# Designing a minibinder for an archaeal PIN domain protein

The binder covers a mostly helical surface of an archaeal PIN domain-containing protein. Leucine, isoleucine and valine side chains lie there among charged residues, beside a loop bearing lysine and glutamate.

Target: MYLDVDILLALIKEKDFHREYAKKIISLKEDKYTSVISLIELEIVIKREVSDILSMELDKVLIKILPELRIVDCDNEIFNKSLDLRKKFNLGIFDSIHAATSLKFDKRIASTDHMFEKVKGLVVVKTIIN

Starting binder, 84 residues: SEEEEKIEKIMMLLFIDPKKFLEELEKLAEEDPELLIEFFEEYGFDTEKGIEGLAKFFELFSENAEEKIKILKEIYEKYKKLKQ

The predicted pose of the binder on its target:
Amino acid sequence: MYLDVDILLALIKEKDFHREYAKKIISLKEDKYTSVISLIELEIVIKREVSDILSMELDKVLIKILPELRIVDCDNEIFNKSLDLRKKFNLGIFDSIHAATSLKFDKRIASTDHMFEKVKGLVVVKTIIN
Amino acid sequence: SEEEEKIEKIMMLLFIDPKKFLEELEKLAEEDPELLIEFFEEYGFDTEKGIEGLAKFFELFSENAEEKIKILKEIYEKYKKLKQ
Repeated sequence: MYLDVDILLALIKEKDFHREYAKKIISLKEDKYTSVISLIELEIVIKREVSDILSMELDKVLIKILPELRIVDCDNEIFNKSLDLRKKFNLGIFDSIHAATSLKFDKRIASTDHMFEKVKGLVVVKTIIN
Repeated sequence: SEEEEKIEKIMMLLFIDPKKFLEELEKLAEEDPELLIEFFEEYGFDTEKGIEGLAKFFELFSENAEEKIKILKEIYEKYKKLKQ
């Protein structure tokens, strides 16, 4: 099951209203993975909103607190697929990579973004509270 | 080293338990001021800009941000006295 960036952020945001969904996703026994591009996206957000030093430290901490989370590379196949998804579904750059990465593997994604529901062949993971 | 591991564990607390992060820094200020200095210098909290970055983090992500920022500034004042 691919974890979108908003699931990772909900683990550190005390005030995130999606926190219950994120906690239930993390508690599932299903294998979990994300992209190296997700770590870059997080770094960009924190660098813009907070600081350079904390942007790098967040990535290091996420790897340590989620030791079973697999981090996959963004290869040419994923990138080329992401370009197609951007055009077809009008996805942002990072969302298209998240979708393309999930489609390459198990085709299951955990996210609070409803845009993924429109992507053909992609299953957005639901919980009882979602 | 044991000291590097302790510093890294404290930094992890910023993201997973910000209240405990501040409690551990308060403990360093009392019990191991040399390690407090090392922590601040390692992560750039030895400057006003670095402390402002931590304050922004608490404002954006933490509950009771005003209380946490007050405690942070008190620890920073203790750090500055140690460097005199």

The structures and binding effects below may be plausible, but all are computed, not measured. Each variant mutates the template, the best binder so far, and is compared with it.

## Met12→Trp and Tyr43→Val

Do Met12→Trp and Tyr43→Val help or hurt? They hurt badly, in the prediction.

In the binder's first helix, Met12 rests against the target's Val61, Lys64 and Ile65. Tryptophan exchanges Lys64 for Leu62 and Leu66. In the third helix, Tyr43 lies against target Glu57, which the shorter valine only grazes. Binder Leu14 also leaves target Leu54. Either the bulky indole or the lost tyrosine could be responsible.

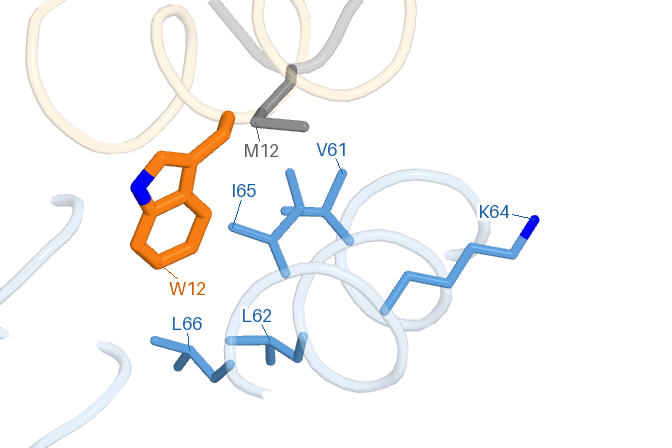
Met12→Trp near target Val61, Leu62, Lys64, Ile65 and Leu66, with the old side chain gray, the new one orange and the target's residues blue. Throughout, dashed lines are the polar contacts of just the one model drawn; the text counts only contacts that most of the models share.

## Phe45→Pro and Lys56→Ser

Are Phe45→Pro and Lys56→Ser worth making? Probably not; binding is predicted to fall.

From a binder loop, Phe45 covers the target's Leu54, while proline makes no lasting contact. Position 56, in the fourth helix, only brushes target Glu49 and Val50 with either side chain. Lost hydrophobic packing, or proline's constraint on the loop, may explain the decline.

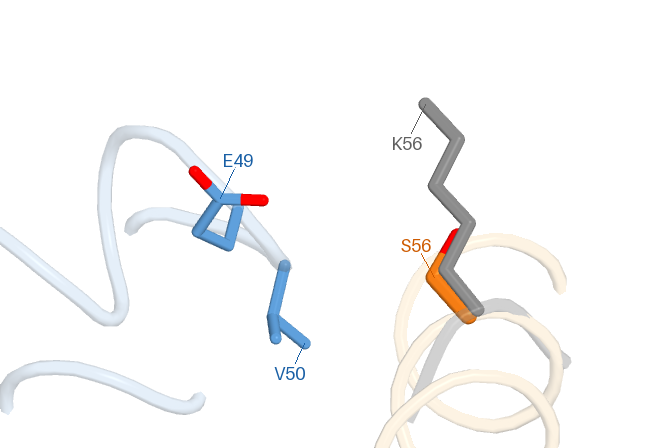
Lys56→Ser beside target Glu49 and Val50.

## Met12→Gln and Ser62→Lys

With Met12→Gln and Ser62→Lys, is binding tightened or loosened? Seemingly neither, as modelled.

Glutamine keeps the target's Val61 but releases Lys64 and Ile65. In a binder loop, Lys62 replaces a glancing contact with a salt bridge to target Glu14 and a hydrogen bond to the backbone of target Ile12. Binder Leu14, Phe15 and Pro18 lose some packing, so gains and losses may cancel. The starting binder remains the template.

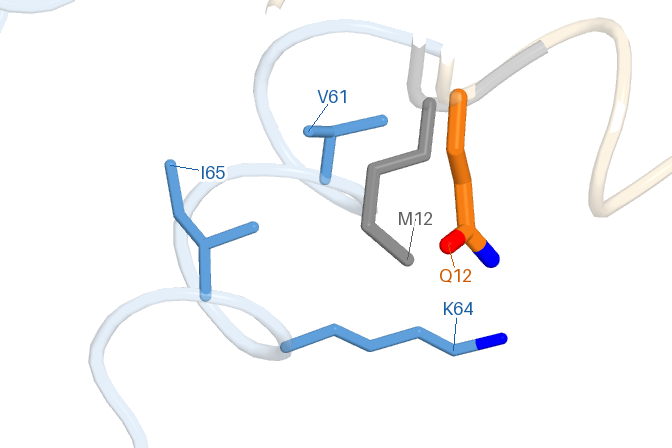
Met12→Gln with target Val61, Lys64 and Ile65.

## Gly53→Asn, Leu54→Gly and Ser62→Ala

Might the variant with Gly53→Asn, Leu54→Gly and Ser62→Ala be expected to bind more poorly? No; it is predicted to bind better.

In the binder's fourth helix, Asn53 settles against the target's Val50 and Ser51, where glycine offers almost nothing. Its neighbour, now Gly54, gives up target Leu54, and Ala62 stays as peripheral as serine. Binder Phe15 gains target Leu54 as Phe45 loses it, and binder Lys68 loses its salt bridge to target Glu14.

The interface may fit better after this rearrangement, though no single mutation can be credited. All three enter the template.

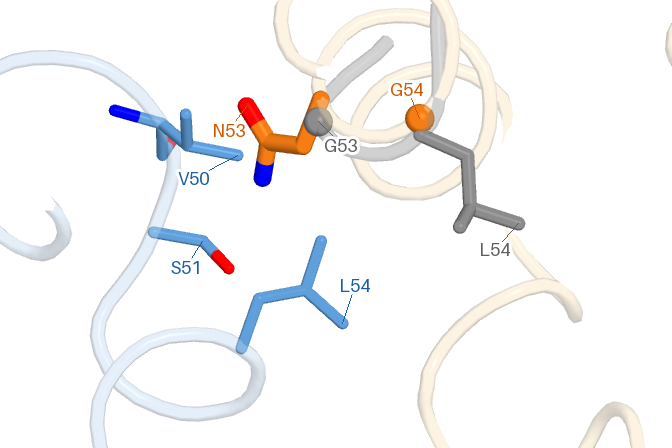
Gly53→Asn and Leu54→Gly near target Val50, Ser51 and Leu54.

## Met12→Tyr, Phe15→Asn and Tyr43→Lys

Would one anticipate weaker predicted binding than the template's with Met12→Tyr, Phe15→Asn and Tyr43→Lys? Yes, much weaker binding is predicted.

The variant cannot be placed reliably on the target. In the template, first-helix Phe15 spans the target's Leu54, Glu57, Leu58 and Val61, and a small polar asparagine seems a poor cover for that largely oily patch. The changes at 12 and 43 may contribute too.

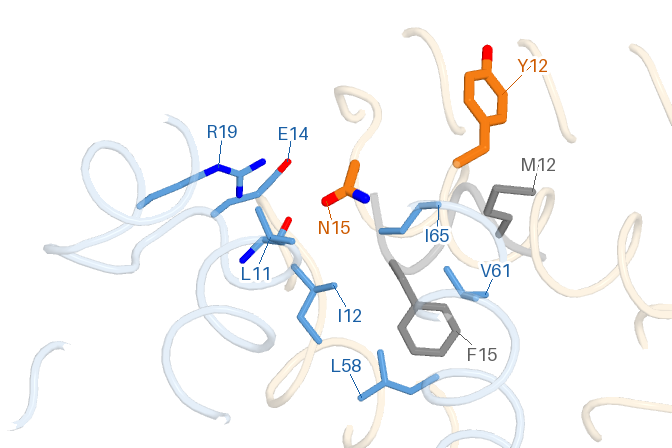
Phe15→Asn and Met12→Tyr laid onto the template's pose, near target Leu11, Ile12, Glu14, Arg19, Leu58, Val61 and Ile65.

## Ile16→Trp and Gly44→Trp

Do Ile16→Trp and Gly44→Trp help or hurt? They are predicted to hurt severely.

Again no dependable bound arrangement emerges. In the template, first-helix Ile16 touches the target's Ile65, and the loop residue Gly44 skims target Ile53. Tryptophan may be too large at either site.

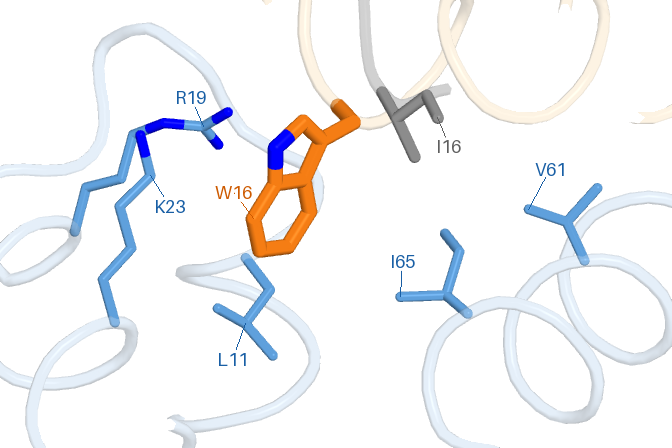
Ile16→Trp with target Leu11, Arg19, Lys23, Val61 and Ile65.

## Met11→Ile and Gly44→Gln

Are Met11→Ile and Gly44→Gln worth making? Probably, yes. A gain in binding is predicted.

In the first helix, isoleucine keeps methionine's contact with the target's Glu57. Gln44 now lies against target Ile53, and binder Phe57 gains target Val50. Glutamine's slender chain plausibly covers the isoleucine while leaving its amide in water, although the effect of Ile11 cannot be separated out. Both mutations join the template.

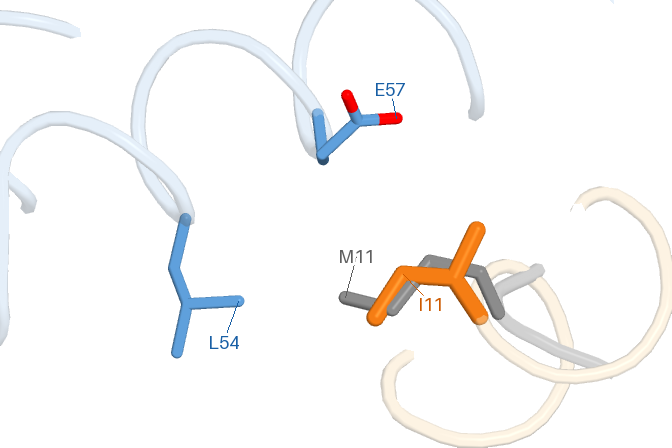
Met11→Ile beside target Leu54 and Glu57.

## Phe15→Lys, Gln44→Tyr and Glu63→Phe

With Phe15→Lys, Gln44→Tyr and Glu63→Phe, is binding tightened or loosened? Greatly loosened, by the look of the prediction.

The variant's position on the target is uncertain. Lys15 would bring a charge to the hydrophobic patch, and Tyr44 adds bulk by target Ile53. Phe63 removes a like charge near target Glu14, but replaces a loop residue that nestles against it and shares a backbone hydrogen bond. Any of these could be costly.

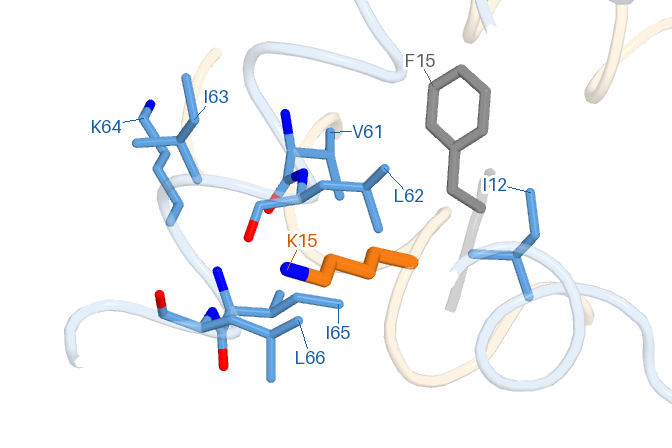
Phe15→Lys laid onto the template's pose, near target Ile12, Val61, Leu62, Ile63, Lys64, Ile65 and Leu66.

## Glu3→Asp, Met12→Glu and Glu42→Lys

Might Glu3→Asp, Met12→Glu and Glu42→Lys be expected to weaken binding? No; predicted binding is similar.

Binder position 3 stays off the interface, and position 42 still only brushes the target's Ile53. Glu12 keeps target Val61 and forms a salt bridge with Lys64, while binder Phe61 adds target Leu9 and Ile12. Exposed salt bridges compete with water, which may limit their value. The template stands.

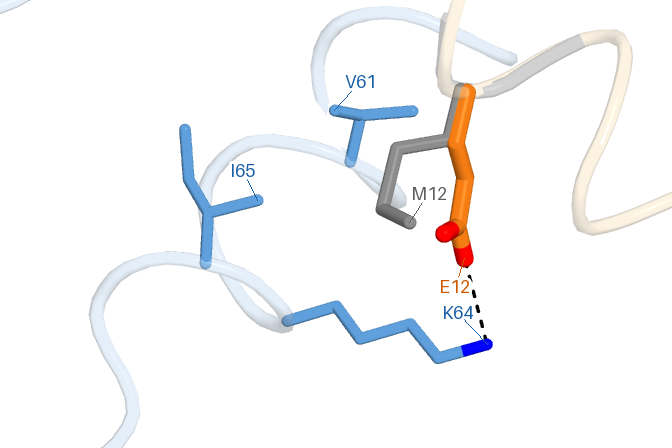
Met12→Glu near target Val61, Lys64 and Ile65.

## Glu34→Lys, Asn64→Gly and Leu82→Ile

Would one anticipate poorer modelled binding with Glu34→Lys, Asn64→Gly and Leu82→Ile? No, comparable binding is expected.

These binder positions, in the third helix, a loop and the fifth helix, make no steady target contact before or after. Binder Glu63 no longer sits close to the like charge of target Glu14, without evident benefit.

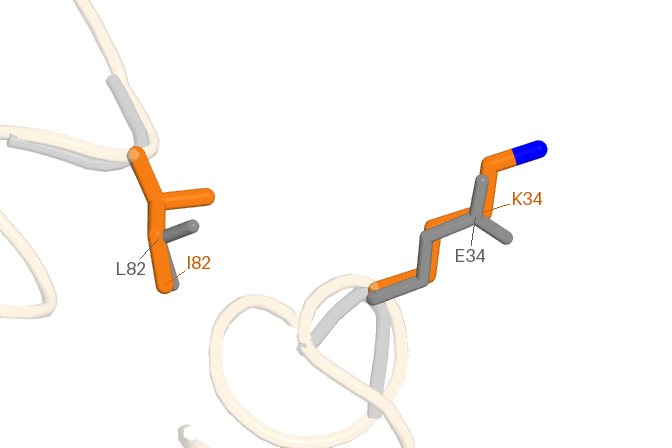
Glu34→Lys and Leu82→Ile, with no target residue near enough to draw.

## Met12→Tyr, Asn53→Asp and Ala62→Ser

Do Met12→Tyr, Asn53→Asp and Ala62→Ser help or hurt? They are predicted to hurt.

Tyr12 extends beyond the target's Val61 to Lys64 and Ile65, Asp53 keeps target Val50 and Ser51, and Ser62 stays marginal. Binder Lys68 even regains its salt bridge with target Glu14. These contacts do not explain the loss. Crowding by tyrosine is possible, as is repulsion between aspartate and nearby target Glu49.

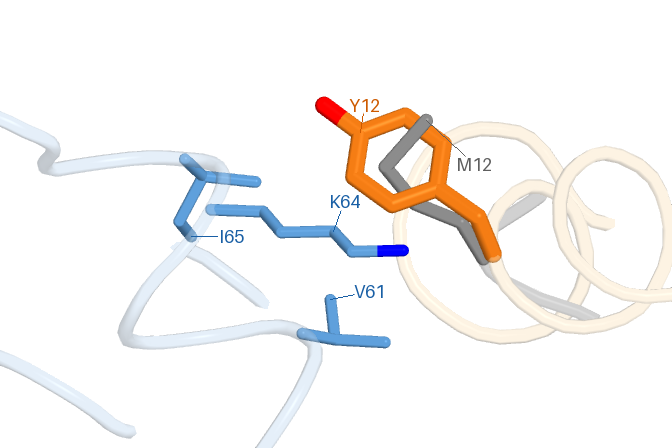
Met12→Tyr with target Val61, Lys64 and Ile65.

## Lys9→Glu and Ala65→Pro

Are Lys9→Glu and Ala65→Pro worth making? Not for binding; no change is expected.

Neither the charge reversal in the binder's first helix nor the proline in its fifth engages the target, just as the original residues do not. Binder Phe57 slips off target Val50, apparently at little cost.

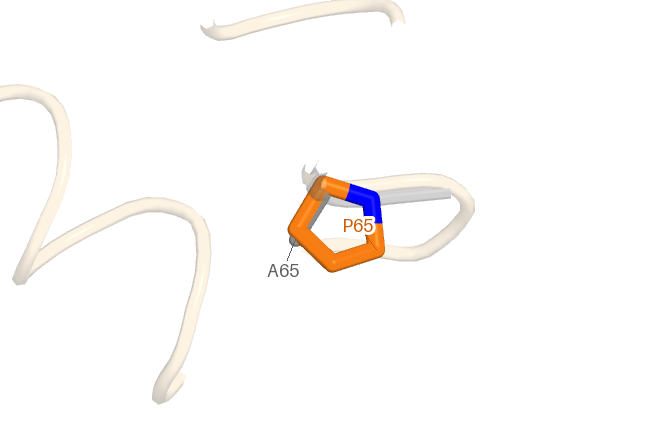
Ala65→Pro, with no target residue close enough to show.

## Leu14→His, Phe15→Ala and Glu42→Arg

With Leu14→His, Phe15→Ala and Glu42→Arg, is binding tightened or loosened? Sharply loosened, as modelled.

His14 retains leucine's contact with the target's Leu54, and Arg42 remains at the fringe. Ala15, however, only grazes target Ile12 and Leu58, giving up the ring's broad coverage. Binder Leu60 also leaves target Glu49. New packing by binder Phe57 and Phe61 does not compensate, and the missing ring is the likeliest cause.

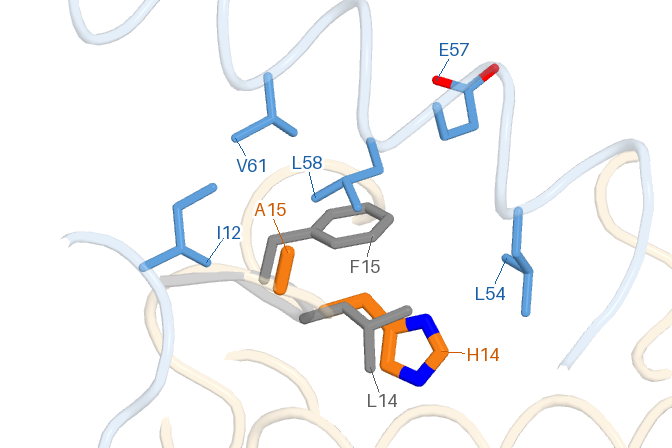
Phe15→Ala and Leu14→His near target Ile12, Leu54, Glu57, Leu58 and Val61.

## Met12→Glu and Lys20→Arg

Might Met12→Glu with Lys20→Arg be expected to bind more poorly? No; binding is predicted to be similar.

Here Glu12 simply rests on the target's Val61, as methionine does, with no salt bridge. Position 20, in the binder's second helix, stays clear of the target. Binder Leu60 loses target Glu49 with little apparent consequence.

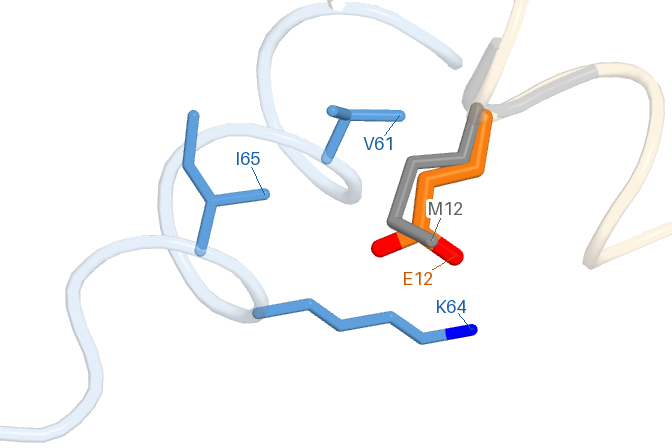
Met12→Glu beside target Val61, Lys64 and Ile65.

## Met12→Glu and Asn64→Gly

Would the variant with Met12→Glu and Asn64→Gly be predicted to bind less well than the template? No, comparable binding is predicted.

Glu12 keeps the target's Val61 and again pairs with Lys64. Binder Gly64 is off the interface, like the asparagine, and binder Phe61 gains target Leu9. The outcome is alike with or without the salt bridge, suggesting that it adds little.

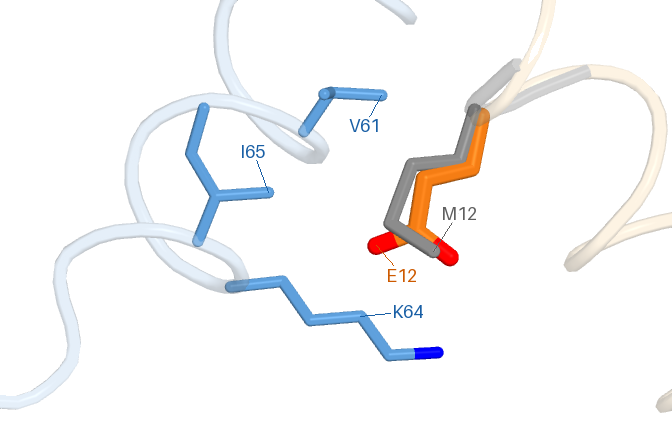
Met12→Glu with target Val61, Lys64 and Ile65.

## Phe15→Met, Ile16→Tyr and Ala62→Lys

Do Phe15→Met, Ile16→Tyr and Ala62→Lys help or hurt? They hurt greatly, in the prediction.

Met15 keeps the target's Glu57, Leu58 and Val61 but loses Leu54. Tyr16 touches target Val61 as well as Ile65, and binder Pro18 leaves target Glu14. Lys62 makes the same bonds to the target as in the earlier, neutral variant. Suspicion therefore falls on the lost ring at 15 or the added bulk at 16.

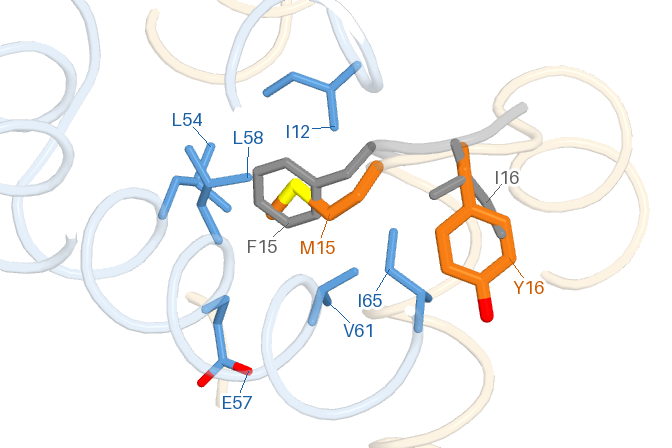
Phe15→Met and Ile16→Tyr near target Ile12, Leu54, Glu57, Leu58, Val61 and Ile65.

## The resulting binder

The best design carries Met11→Ile, Gly44→Gln, Gly53→Asn, Leu54→Gly and Ser62→Ala. Its interface is modelled with confidence, and it is predicted to bind far better than the starting binder.

Final binder: SEEEEKIEKIIMLLFIDPKKFLEELEKLAEEDPELLIEFFEEYQFDTEKGIENGAKFFELFAENAEEKIKILKEIYEKYKKLKQ

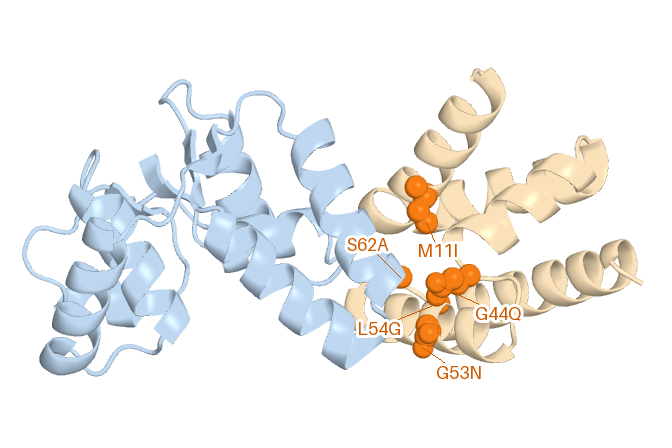
The final complex, with the target pale blue, the binder pale orange and side chains that differ from the start as orange spheres.

## What this target wants

The predictions favor phenylalanine at binder position 15, over the target's Leu54, Leu58 and Val61. Every variant replacing it fares far worse, though each carries other mutations. Around it, they favor aliphatic Ile11, Leu14 and Ile16, with Tyr43 against target Glu57. Flexible methionine, glutamine or glutamate all seem acceptable at 12.

Neutral amides appear to suit position 44, against target Ile53, and position 53, against target Val50 and Ser51, the latter alongside Gly54 and Ala62. Binder Phe61 and Glu63 hold target Glu14 through backbone hydrogen bonds, although Phe61 is never varied.

The predictions discourage large aromatics at 12, 16 and 44, proline at 45 and possibly aspartate at 53, all judged in combination with other mutations. Extra salt bridges and changes away from the interface bring no predicted gain.